Researcher: How does a nanobody cover a surface where greasy helical side chains sit among charged ones, beside a loop and strand with exposed backbone? That is the problem at this site on an ABM domain-containing protein from Actinomycetota.

The target is: MLIVTARVRLQTGKSQEFLEAVRVMKPQVMNDPGAIEYSLHRSADEPDMFLFYERYETNEAFDYHLSTAHFKVLAGQIDPLMAVPGEIGMWVEELL

The starting nanobody is: EVQLVESGGGLVQAGGSLRLSCVASGISSPLFFMAWYRQPPGNERDWVATIIDDATFYADSVKGRFTVSRDNAKNTLYLQMNSLEPEDTATYYCWDPMRQIWGQGTLVTVSS

Modelled complex:
């Protein structure tokens, strides 16, 4: 089980455009083989800071997601909206 | 250890062309998802271009003049820069989003 986090800091005034782009893409992710969860969270402290929380069965499922047309469309829409490069983390679930 | 090393920067006259390279070492997988950024003197790093698989994306300021590509056999990312303008003067960095690493940068100076 792979967990992916992506922290996105937007340029001032870009949150509405960003949210619309994600709203369109999110339902399509749930059809990606091995995609289990795809959630977007707004920072409690900063109105232009967001966190993607994502779960995939395998690393290959995540690689598949990155290859999809809907991911490529999202990337093209959000790259110009970001203030800094996205902060991406990858985590392996511990079975406790 | 994974490293990214840019090269190909230099001094060029406005209207000229340069091709930047970013060589990845310590990687055994393809350069599937990569980006170019640039930092003009005294400014923040700005997004320039992204390549994901076969898809490419560009900042409006460089569309039609810059082309990103890669050669996975050589673990190398390229940025072809044509019709260069003085405002393209910057240190150019390659960025690996998945590994969260920057290259060291290569300076491009465009003279009028």
């Amino acid at each position: 089980m792979l967990i992916v986090t992506a922290r996105v800091r937007l340029q001032t005034g870009k949150s509405q455009e960003f949210l619309e782009a994600v709203r369109v893409m999110k339902p399509q992710v749930m059809n990606d083989p091995g995609a289990i969860e795809y959630s977007l969270h707004r920072s409690a402290d900063e109105p232009d800071m967001f966190l993607f929380y994502e779960r995939y069965e395998t690393n290959e499922a995540f690689d598949y997601h990155l290859s999809t047309a809907h991911f490529k469309v999202l990337a093209g829409q959000i790259d110009p909206l970001m203030a800094v490069p996205g902060e991406i983390g990858m985590w392996v679930e511990e079975l406790l | 250890e994974v490293q990214l090393v840019e090269s190909g920067g230099g001094l060029v006259q406005a209207g000229g062309s340069l091709r930047l390279s970013c060589v990845a070492s310590g990687i055994s997988s393809p350069l599937f998802f990569m980006a170019w950024y640039r930092q003009p003197p005294g400014n923040e790093r700005d997004w320039v271009a992204t390549i994901i698989d076969d898809a490419t994306f560009y900042a409006d300021s460089v569309k039609g003049r810059f082309t990103v590509s890669r050669d996975n056999a050589k673990n190398t990312l390229y940025l072809q820069m044509n019709s260069l303008e003085p405002e393209d003067t910057a240190t150019y960095y390659c960025w690996d989003p998945m590994r969260q690493i920057w290259g060291q940068g290569t300076l491009v100076t465009v003279s009028s």

Modeller: It has to bury nonpolar surface without stranding polar groups. All structures and binding outcomes here are computational predictions, not measurements. Numbering runs sequentially along each chain, without an antibody scheme. Each round changes the nanobody and compares it with the reference, the best design so far.

Researcher: What does A55→M in CDR2 do?

Modeller: The calculation strongly disfavors it. A55 rests against target K72, and with methionine the complex has no reliable pose. There may be too little room for a long side chain.

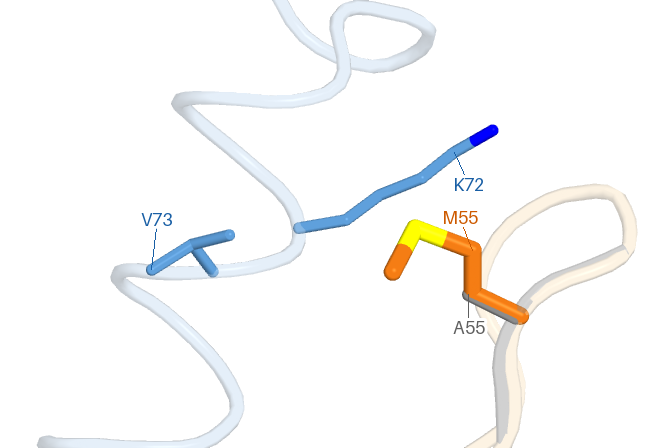
A55→M overlaid on the reference pose near target K72 and V73, with the old side chain gray, the new one orange and target residues blue. These views use one predicted model apiece and draw its polar contacts as dashes; the description keeps to bonds found in a majority of the models.

Researcher: And D53→Y with F57→Y, both in CDR2?

Modeller: The pair is heavily disfavored. D53 forms a salt bridge with target K72, while F57 lies against target K72 and G76. The variant cannot be placed confidently. Losing the charge is a plausible cause, but the changes are not separated.

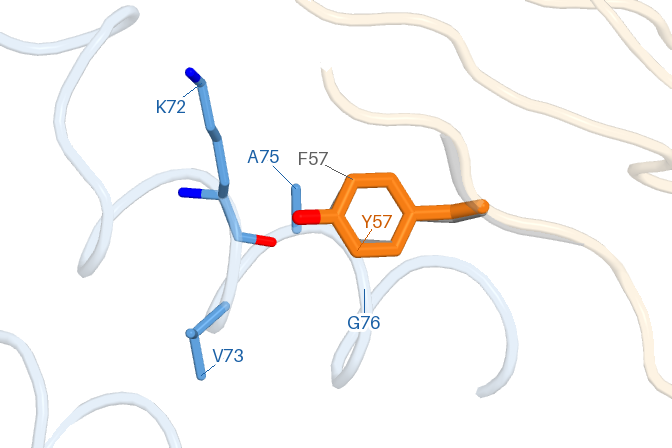
F57→Y overlaid on the reference pose near target K72, V73, A75 and G76.

Researcher: What about F33→L in CDR1 with Q100→G in CDR3?

Modeller: These are strongly disfavored too, leaving no dependable pose. F33 meets target F71, and Q100 hydrogen-bonds to the backbone of target G86 and I88. Leucine gives up the ring and glycine the whole side chain, so either could be responsible.

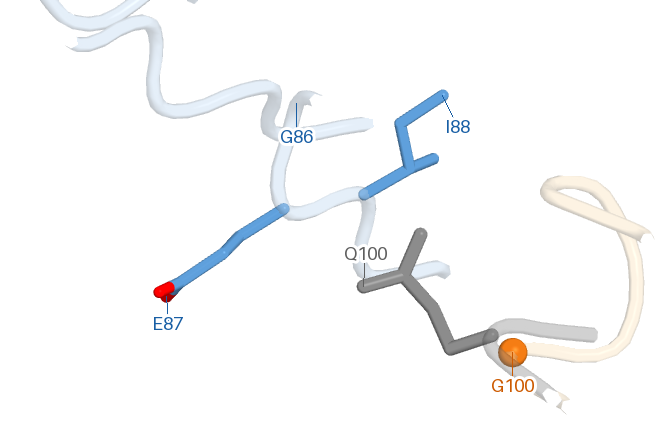
Q100→G overlaid on the reference pose near target G86, E87 and I88.

Researcher: How does P97→H in CDR3 fare?

Modeller: The calculation clearly favors it, and it joins the reference. Proline only grazes target I88, and histidine only grazes target D79 and I88, which explains little. Elsewhere, binder F33 gains target A75 and binder M98 gains target L66, while binder F32 loses target S67. Replacing the rigid proline may let the loops settle differently.

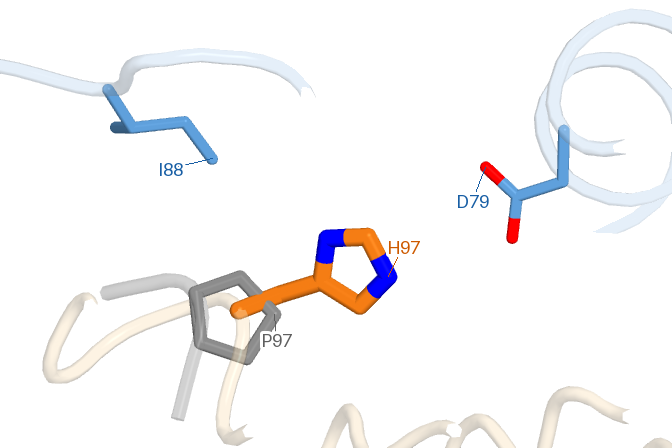
P97→H beside target D79 and I88.

Researcher: What happens with T50→H and D54→E in CDR2?

Modeller: They are disfavored by a wide margin. In the reference, T50 hydrogen-bonds to target D79 and D54 pairs with target K72. The variant's placement is uncertain. Both replacements are larger and might upset these polar contacts.

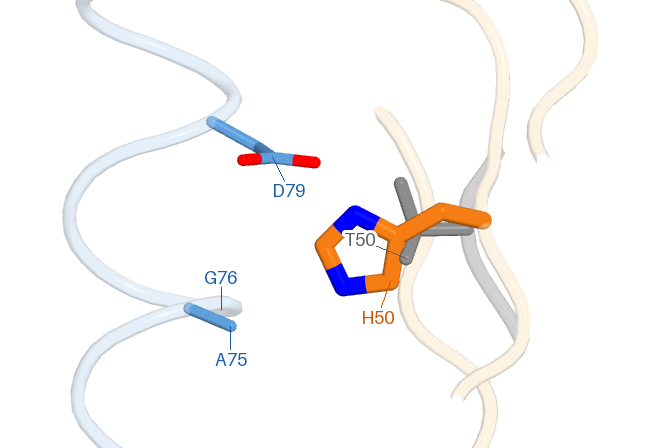
T50→H near target A75, G76 and D79.

Researcher: Suppose A55→M comes with H97→N?

Modeller: The calculation strongly disfavors that and settles on no trustworthy pose. A55 touches target K72, while H97 merely brushes target D79 and I88. Methionine alone has the same effect on the starting design, so this says little about asparagine.

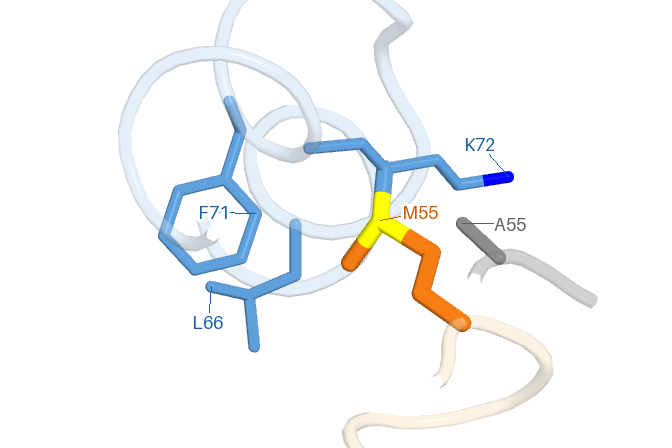
A55→M near target L66, F71 and K72.

Researcher: And W95→R in CDR3?

Modeller: It is plainly disfavored. Both side chains lie against target P85. Binder H97 gains a hydrogen bond to target D79 and contact with P85, and binder M98 reaches target I88, but binder Q100 loses its bond to the target G86 backbone. A flat ring probably suits the proline better than a flexible, charged chain.

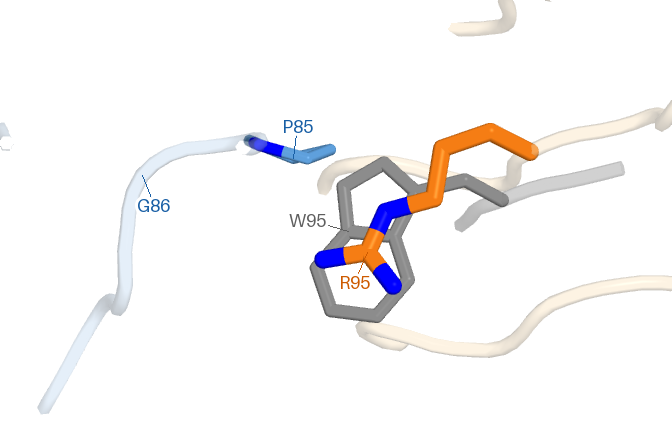
W95→R beside target P85 and G86.

Researcher: What does D53→N do alone?

Modeller: The calculation disfavors it sharply. D53 both touches and forms a salt bridge with target K72, whereas the asparagine variant has no credible pose. The shapes are nearly identical, which suggests that the charge matters.

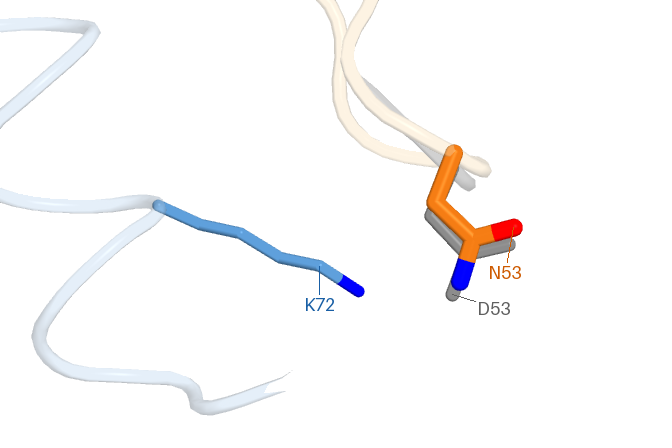
D53→N near target K72.

Researcher: And D53→W?

Modeller: It is clearly disfavored, though less than asparagine. The salt bridge goes, but tryptophan lies against target S67 and K72 and hydrogen-bonds to the backbone of target L66. Those contacts may partly compensate for the missing charge.

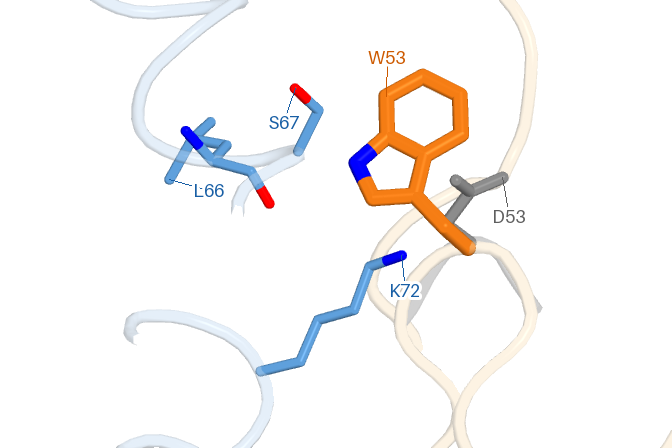
D53→W beside target L66, S67 and K72.

Researcher: How about I52→V with F57→Y in CDR2?

Modeller: The pair is plainly favored by the calculation, and both changes enter the reference. Valine keeps isoleucine's contacts with target F71 and K72. Tyrosine still covers target G76 and trades packing against K72 for a hydrogen bond to its backbone. Binder H97 also gains a hydrogen bond to target D79. This round cannot divide the credit.

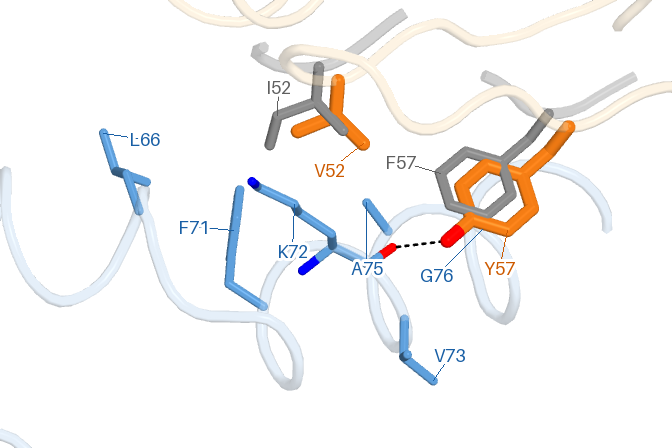
I52→V and F57→Y near target F71, K72, A75 and G76.

Researcher: What comes of F33→L with Y57→Q?

Modeller: The calculation strongly disfavors them. Leucine keeps target F71 but loses A75, and glutamine keeps target G76 but loses the bond to the K72 backbone. Binder A55 also slips off target K72. Removing two rings seems to thin the coverage of this helix, though neither change is isolated.

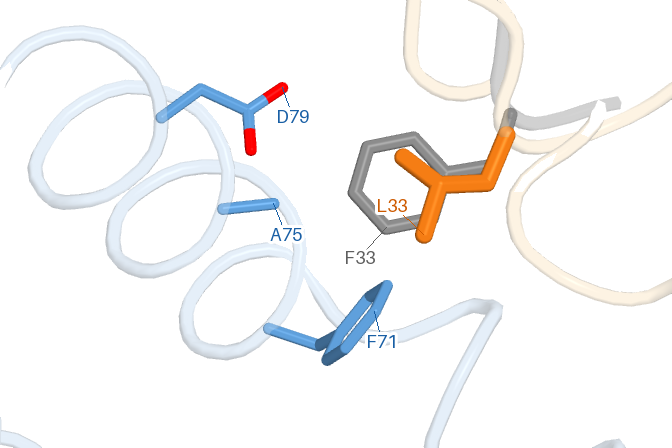
F33→L near target F71, A75 and D79.

Researcher: And Y57→F with H97→R?

Modeller: That combination is heavily disfavored. Phenylalanine lies against target K72 and G76 without the backbone bond. Arginine turns histidine's hydrogen bond with target D79 into a salt bridge and touches target I88, as binder M98 now does. However, binder F33 loses target A75, and binder Q100 loses its bond to target G86. The new charge pair may come at its neighbors' expense.

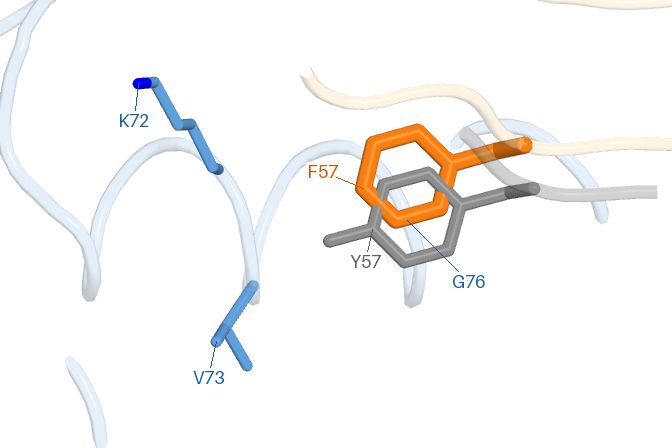
Y57→F near target K72, V73 and G76.

Researcher: What about Y57→F alone?

Modeller: The calculation is essentially indifferent, so tyrosine stays. Packing against target K72 replaces the hydrogen bond to its backbone, and contact with target G76 remains. The hydroxyl therefore seems dispensable. That points to H97→R for the previous round's loss, and to I52→V for the earlier gain, although valine's unchanged contacts do not explain it.

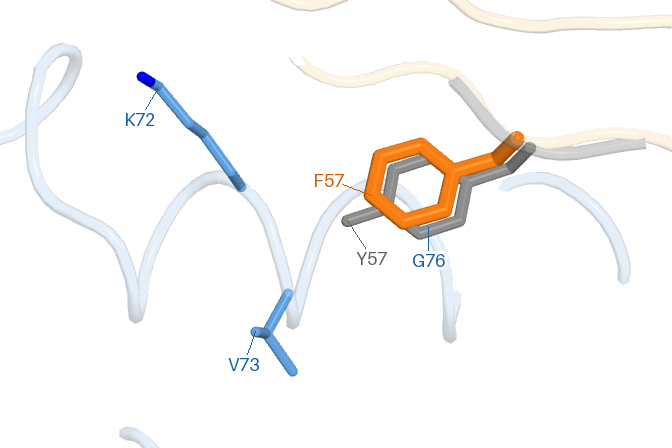
Y57→F beside target K72, V73 and G76.

Researcher: What do D53→E and Y57→W do together?

Modeller: They are neither favored nor disfavored, and the reference stands. Glutamate keeps the salt bridge to target K72 but no longer packs against it. Tryptophan keeps the backbone bond and spreads over target K72, V73 and G76, while binder M98 gains target I88. An acid and a ring appear to preserve what matters, unless opposing effects cancel.

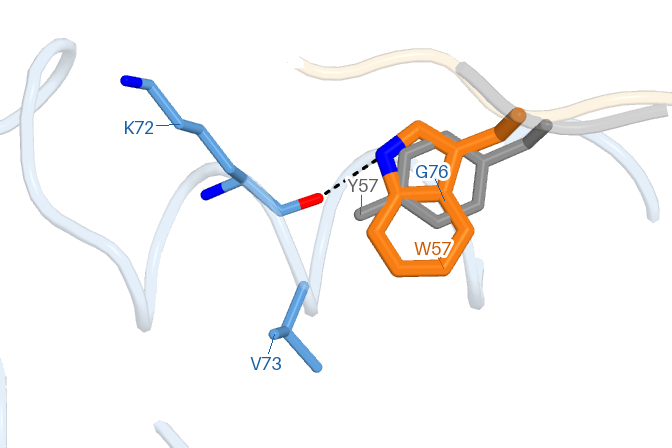
Y57→W beside target K72, V73 and G76.

Researcher: How do T50→K and Y57→L fare?

Modeller: The calculation strongly disfavors them. T50 bonds to target D79, and Y57 spans target K72 and G76, but the variant has no convincing pose. Lysine could in principle pair with the aspartate, yet may be too long here. Leucine's lack of a ring could equally be the cause.

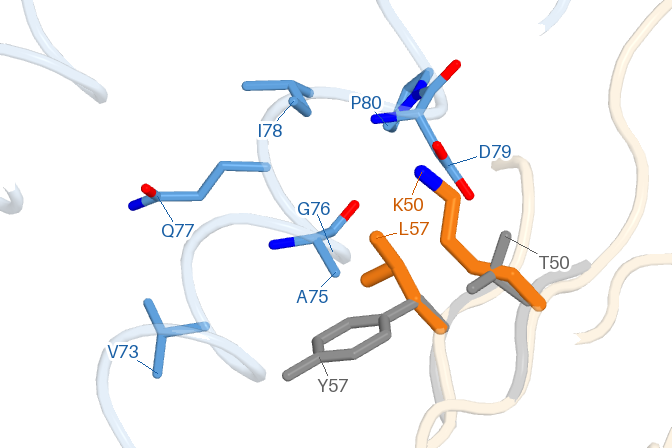
T50→K and Y57→L overlaid on the reference pose near target V73, A75, G76 and D79.

Researcher: And F33→S with Q100→R?

Modeller: These are severely disfavored, with no reliable placement. F33 covers target F71 and A75, and Q100 bonds to the backbone of target G86 and I88. Serine offers little nonpolar surface, and arginine cannot reproduce glutamine's donor and acceptor pattern, so either or both may contribute.

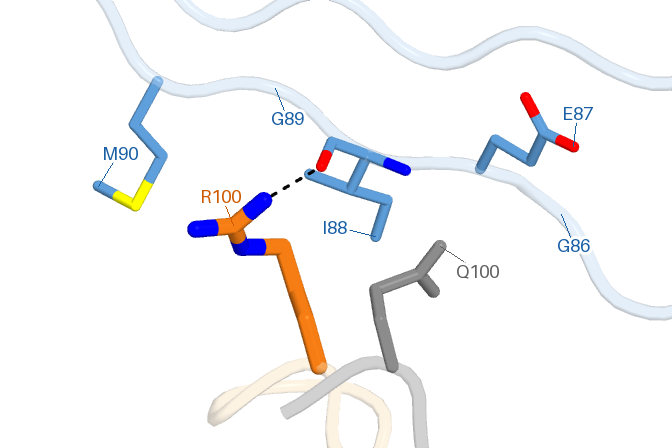
Q100→R near target G86, E87, I88 and M90.

Researcher: Which design comes out best overall?

Modeller: The one carrying I52→V, F57→Y and P97→H. The calculation favors it over the start, and its interface is confidently predicted.

Its sequence is: EVQLVESGGGLVQAGGSLRLSCVASGISSPLFFMAWYRQPPGNERDWVATIVDDATYYADSVKGRFTVSRDNAKNTLYLQMNSLEPEDTATYYCWDHMRQIWGQGTLVTVSS

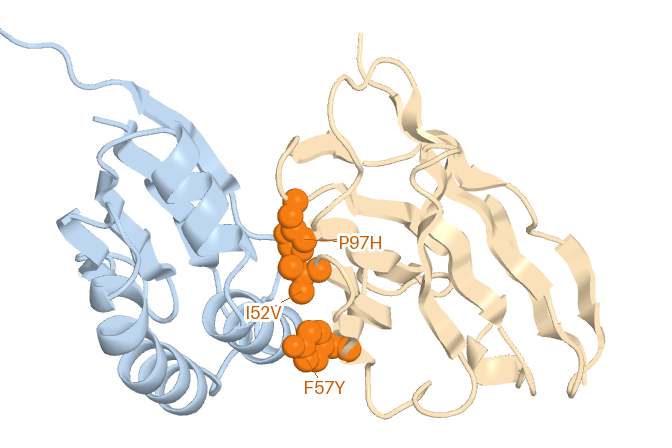
The final complex, with the target pale blue, the nanobody pale orange and the side chains that differ from the start as orange spheres.

Researcher: So what does this target want from a binder?

Modeller: Around target F71 to G76, the predictions favor an acid at binder position 53 facing K72, compact valine and alanine at 52 and 55, and an aromatic ring at 57. For target D79, they favor modest hydrogen-bonding partners, binder T50 and H97. Along the target's loop and strand, they favor binder W95 against P85 and Q100 against the backbone, and binder F33 covers target F71 and A75. Support for F33, T50, Q100 and the ring at 57 comes from paired changes, so it is less certain. Binder F32 and M98 at target L66, and framework Y37, W47 and W102 around target P80 and P85, complete the interface but are never varied.

The predictions argue against neutralizing binder position 53, lengthening 55, stripping rings from 33 or 57, or putting arginine at 95 or 97. An extra contact, even a salt bridge, is no guarantee of better predicted binding.